The target is an RNA-binding protein from Nitrososphaeria.

Target sequence: MSYSVSFDNVQNSLDSFSNQMKQLETSREALIKETREVISLCSKSIILLHNNKIQEAETLLIDSSILIKKLKDYVICDLDRYLWPAEQEYVEAFILKEIVENKPILSSHEDLNVSLNSYVTGLLDCIGEIKRMIYDNLRKNNYDFSLSLFEIMQYIYDLIYPFAFYDNIVSGIRKKLDVSKRIMEDVRITMTEEYRRNVFLNKFKSISENSVSP

Starting binder sequence: NDDDDDDQLDYSQQTKRERYVEFAEIFGASPEVIAAVRAVAENPDLSDEEVEKAFDAIMDQADEEASQ

All structures and outcomes described here were computed, so they are plausible predictions that no measurement has confirmed.

The first candidate combined Y11H, F55M and D60Q, and was inferior by the score to the starting design, which remained the reference. In that design, the binder's Tyr11 in helix 1 lay against the target's Arg182 and Ile183. In binder helix 3, Asp60 formed a salt bridge with target Arg36, while Phe55 had no consistent partner. The candidate could not be placed reliably on the target, so no single substitution could be blamed.

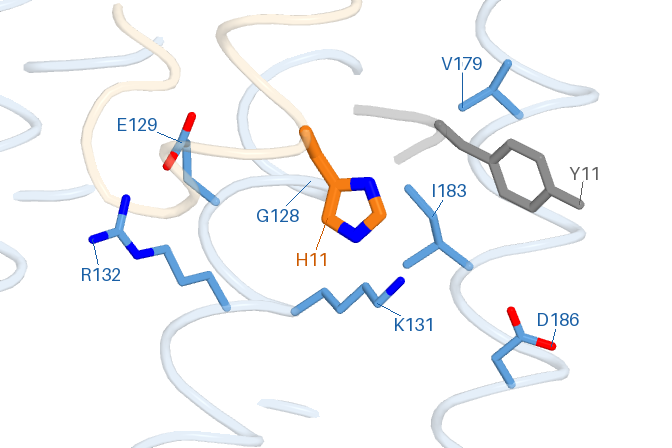
Y11H overlaid on the reference pose near target Lys131, Val179 and Ile183, with the old side chain gray, the new one orange and target residues blue. The close-ups each come from a single predicted structure, whose polar contacts are dashed; a bond that most other predictions lack is treated as absent in the text.

Y11K was predicted to be tolerated, and the reference stayed the same. The binder's new lysine still leaned on target Arg182, but lost Ile183 and brought two positive charges together. That this made little difference suggested that the aromatic ring was dispensable.

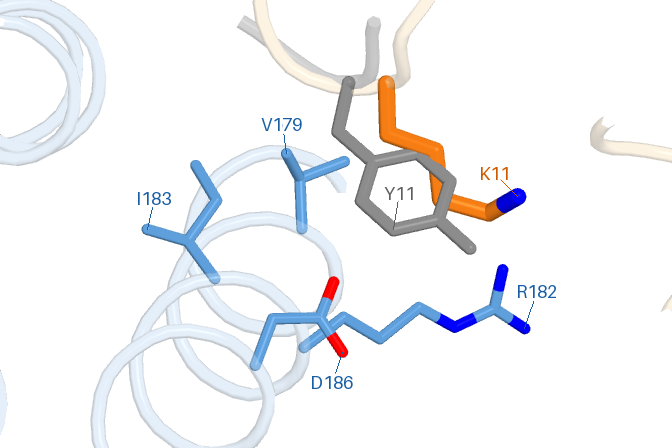
Y11K beside target Val179, Arg182, Ile183 and Asp186.

With E52S, D56Q and D60T, all in helix 3, the modelled interface deteriorated. In the reference, the binder's Glu52 hydrogen-bonded to target Ser40, while Asp56 and Asp60 both paired with target Arg36. The candidate had no dependable binding geometry and was dropped. Removing three carboxylates may have cost too much attraction around the arginine, although their separate contributions were unresolved.

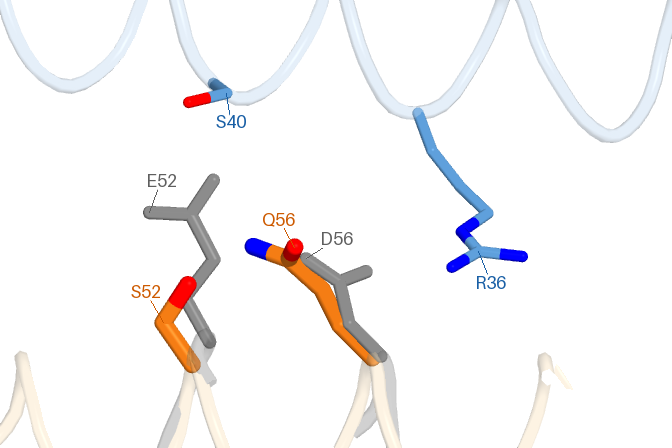
D56Q and E52S overlaid on the reference pose, with target Arg36 and Ser40.

N1W left predicted affinity about level and was not kept. The position lay in a loop at the binder's amino terminus, where neither asparagine nor tryptophan made lasting contact with the target. A large hydrophobic side chain generally helps only when it has a surface to bury against.

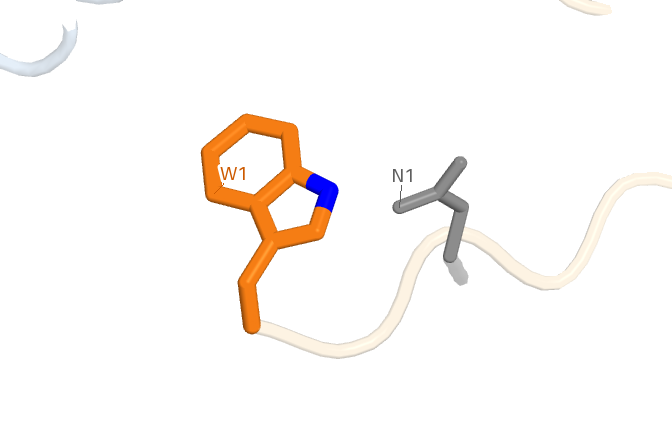
N1W, with the old binder overlaid on the new pose and no target residue near enough to draw.

I26L, in helix 1, was neutral by the score and was also left behind. Leucine rested against the target's Tyr82 and Pro85 just as isoleucine had, although elsewhere binder Tyr11 lost touch with target Ile183. The two target rings apparently accepted either branching pattern in a nonpolar side chain of this size.

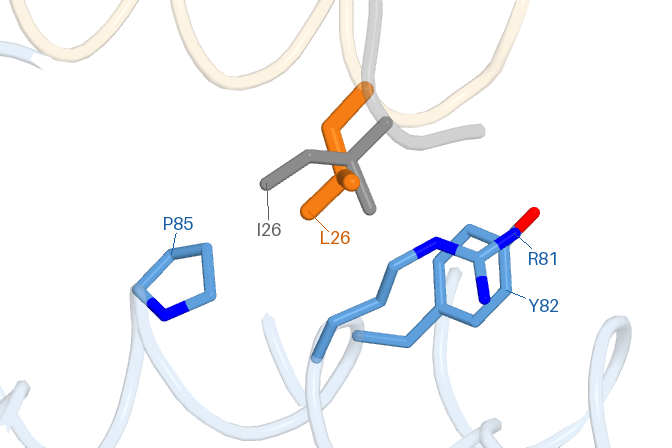
I26L with target Arg81, Tyr82 and Pro85.

K16F made little difference to predicted binding, so the reference kept its lysine. That helix 1 residue formed salt bridges with target Glu92 and Glu129, whereas phenylalanine lay against target Ser43 and Ile46. Binder Glu22 also gained a hydrogen bond to target Gln88, while approaching the like charge of target Asp125. The new contacts may have roughly repaid the lost charge pairs.

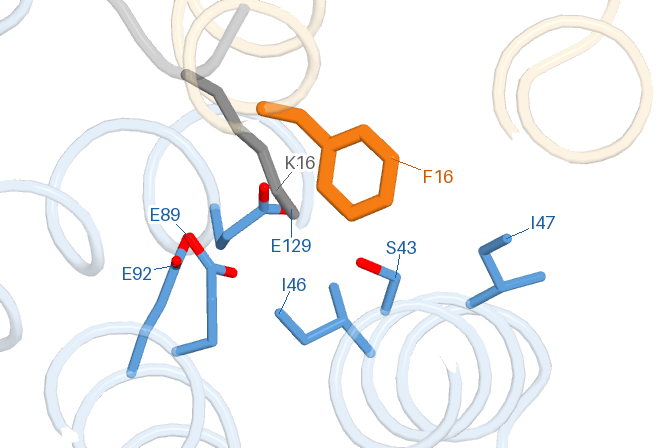
K16F among target Ser43, Ile46, Glu92 and Glu129.

F55W was predicted to boost binding greatly, and this candidate became the reference. Phenylalanine at this helix 3 position had made no stable contact, but tryptophan packed against the target's Arg36 and Ile39. The larger indole probably spanned a gap that the phenyl ring could not, offering a broad face suited to both arginine and an aliphatic side chain. The gain came despite binder Phe23 losing contact with target Thr35.

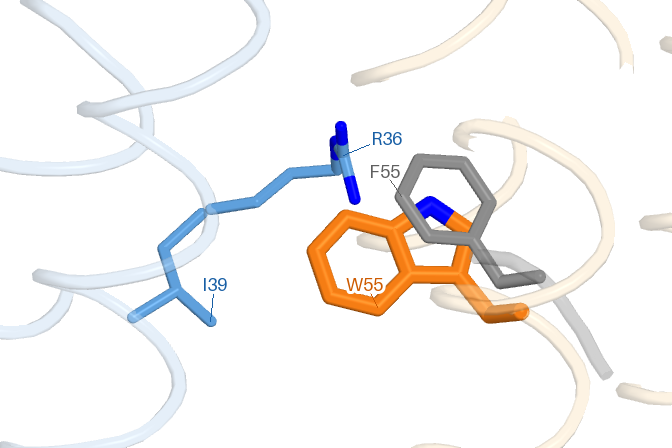
F55W next to target Arg36 and Ile39.

Predicted affinity fell with S12P, which was discarded. The binder's Ser12, early in helix 1, had hydrogen-bonded to target Lys131. Proline touched the same lysine but had no hydroxyl to offer, and binder Trp55 lost its contact with target Ile39. The rigid ring may have altered how the binder sat, which would account for an effect on another helix.

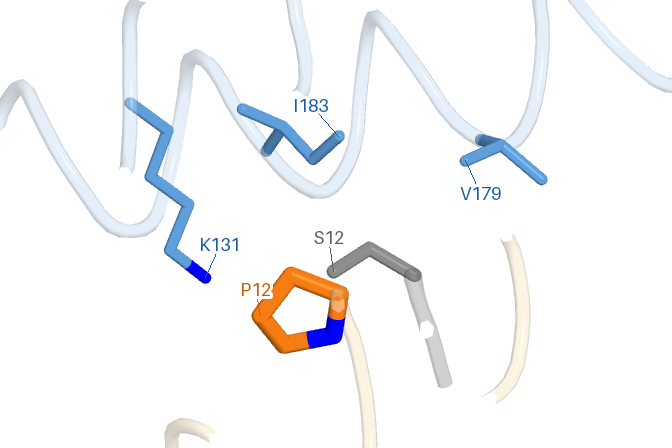
S12P with target Lys131, Val179 and Ile183.

The combination of Y11F, E18P and D56V was predicted to be damaging and was not carried forward. Binder residue 11 left the target's Val179, Arg182 and Ile183 for Lys131. Proline removed the salt bridge from binder Glu18 to target Lys175, and valine gave up both the salt bridge and the backbone hydrogen bond from binder Asp56 to target Arg36. Proline can also distort a helix, so several causes were plausible and none was isolated.

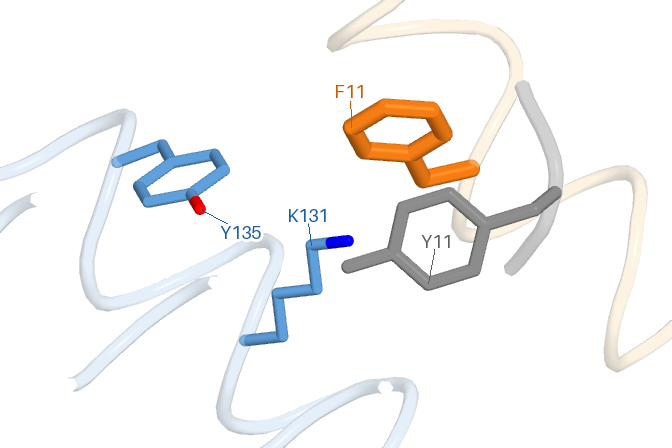
Y11F near target Lys131 and Tyr135, with the old binder overlaid on the new pose.

S12L was predicted to diminish binding, and serine stayed. Leucine exchanged the hydrogen bond to target Lys131 for packing against target Gly128 and Arg132, while the neighbouring binder residue Tyr11 lost target Val179. Together with the proline result, this suggested that position 12 suited a small polar residue, with bulkier nonpolar ones disturbing other contacts.

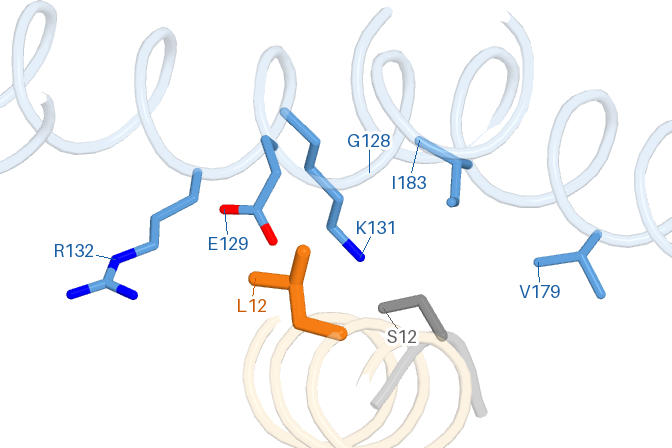
S12L among target Gly128, Lys131, Arg132 and Val179.

With F23Y, the modelled interface improved, and the candidate became the reference. The ring in helix 1 still lay against target Ile39 and Pro85, but now also touched Glu89 and hydrogen-bonded to target Gln88 and Glu89. Tyrosine probably suited this site because it preserved the nonpolar packing while its hydroxyl reached the polar border. Elsewhere, binder Glu52 lost its hydrogen bond to target Ser40 and gained contact with target Ser43.

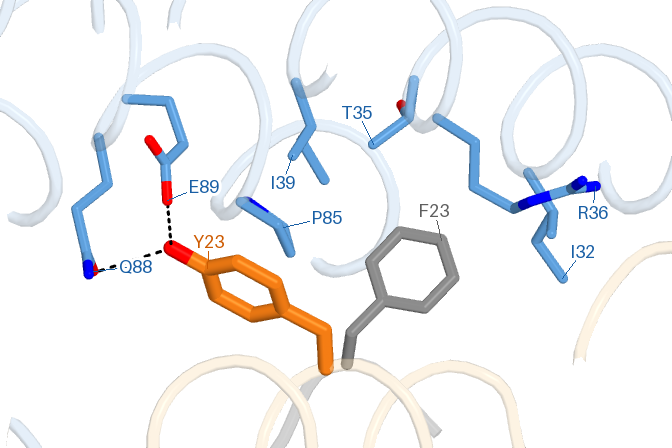
F23Y with target Ile39, Pro85, Gln88 and Glu89.

Y11L, E52L and D56N together were predicted to be advantageous, and all three entered the reference. Binder Leu11 kept the packing against target Val179, Arg182 and Ile183, without tyrosine's hydrogen bonds to the target backbone and Asp186. Binder Leu52 covered target Ser40 and Ser43, as glutamate had, and also reached Lys44. Binder Asn56 retained the backbone hydrogen bond to target Arg36 and replaced the salt bridge with hydrogen bonds to Arg36 and Ser40.

Among other shifts, binder Tyr20 gained a hydrogen bond to target Ser43, and binder Phe27 lost contact with target Pro85. Broader packing and neutral hydrogen bonds may have suited the surface around Ser40, but the credit belonged to the set as a whole.

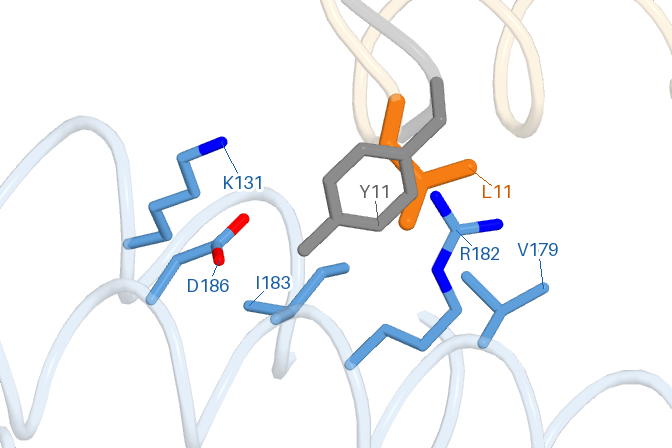
Y11L beside target Val179, Arg182, Ile183 and Asp186.

D48M, in helix 3, was comparable to the reference by the score and was not adopted. Aspartate had formed a salt bridge with target Arg132, whereas methionine only grazed target Ser43. New packing of binder Tyr20 against target Ile39, and of binder Glu49 against target Ile47, may have offset the loss.

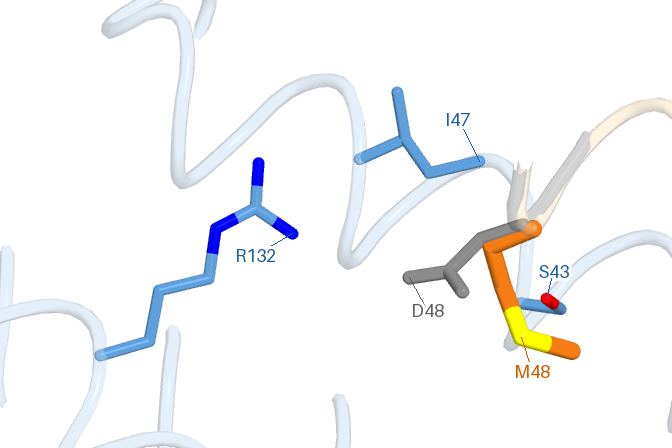
D48M with target Ser43, Ile47 and Arg132.

The candidate carrying L11F, Y23W and N56D was inferior by the score, leaving the reference in place. Binder Phe11 touched the same target residues as leucine. Binder Trp23 still met target Ile39 and Glu89, but lost Pro85 and the hydrogen bonds to Gln88 and Glu89. Binder Asp56 kept its bond to target Ser40 and its backbone bond to Arg36, but lost asparagine's other bond to that arginine without restoring the salt bridge. The link from binder Tyr20 to target Ser43 also disappeared. Losing the hydroxyl at position 23 was a plausible contributor, given F23Y, though this candidate could not isolate it.

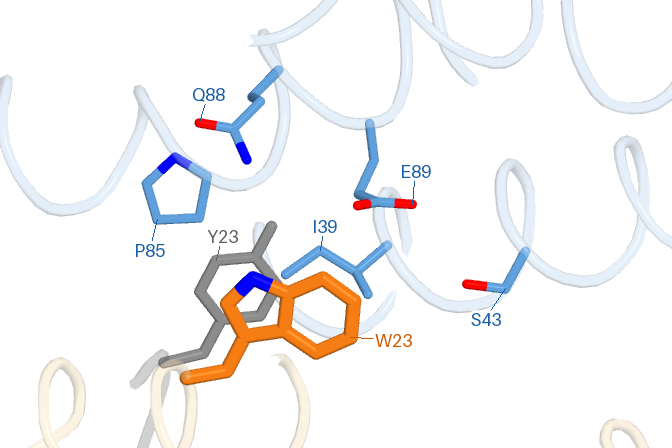
Y23W among target Ile39, Ser43, Pro85, Gln88 and Glu89.

Y20H, in helix 1, was predicted to be tolerated but did not displace the reference. Histidine lost tyrosine's hydrogen bond to target Ser43 and found no regular partner, while other contacts shifted, including new packing of binder Glu49 against target Ile47. The bond was probably either of modest value or compensated by those shifts.

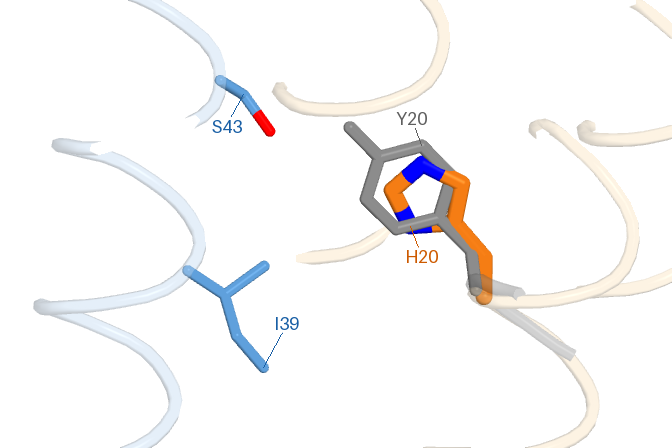
Y20H near target Ile39 and Ser43.

After E18I, predicted affinity was essentially unchanged, and the reference stood. Binder Glu18 by then only brushed target Lys175, and isoleucine made no persistent contact. The salt bridge from binder Glu22 to that lysine was lost as well, suggesting that charge pairing there contributed little.

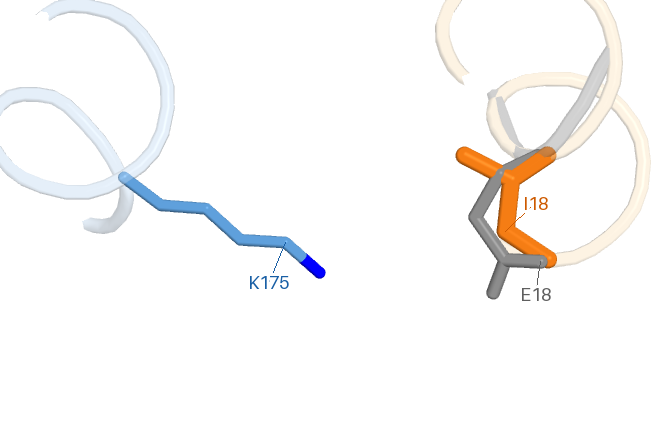
E18I with target Lys175.

The best design overall carried Y11L, F23Y, E52L, F55W and D56N, and was far superior to the start by the score, with a confidently modelled interface.

Final binder sequence: NDDDDDDQLDLSQQTKRERYVEYAEIFGASPEVIAAVRAVAENPDLSDEEVLKAWNAIMDQADEEASQ

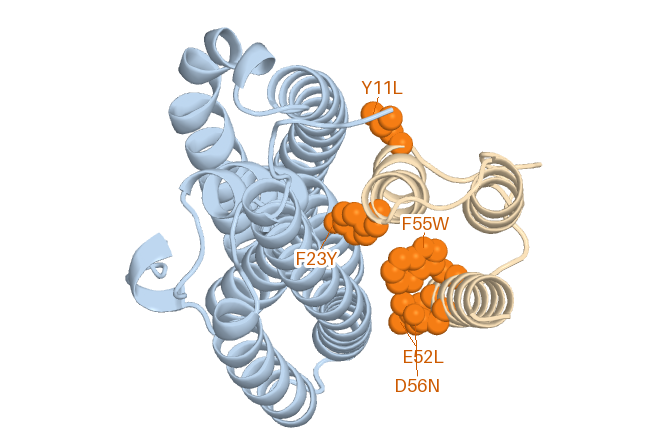
The final complex, with the target pale blue, the binder pale orange and side chains that differ from the start as orange spheres.

The predictions favored a binder that gripped the region around target Ile39 with two aromatic residues. The clearest evidence was for tryptophan at binder position 55, against target Arg36 and Ile39, and tyrosine at 23, joining nonpolar packing to hydrogen bonds with target Gln88 and Glu89. Favored as a group were leucine at 11 against target Val179, Arg182 and Ile183, leucine at 52 along target Ser40 to Lys44, and asparagine at 56 bonding to target Arg36 and Ser40.

Around these, the modelled interface placed the binder's nonpolar Ile26 and Phe27 against target Tyr82, its Lys16 and Arg19 against the target's acidic patch around Glu92, and its Asp60 and Asp63 against target Arg36. Not every contact was essential, since substitutions at binder positions 16, 20 and 48 removed polar interactions at little predicted cost. The predictions favored keeping a small polar serine at 12 and avoiding proline or leucine there. They also disfavored combinations that removed Asp60 along with other changes in helix 3, paired proline at 18 with valine at 56, or put tryptophan at 23, although none of those substitutions was tested alone.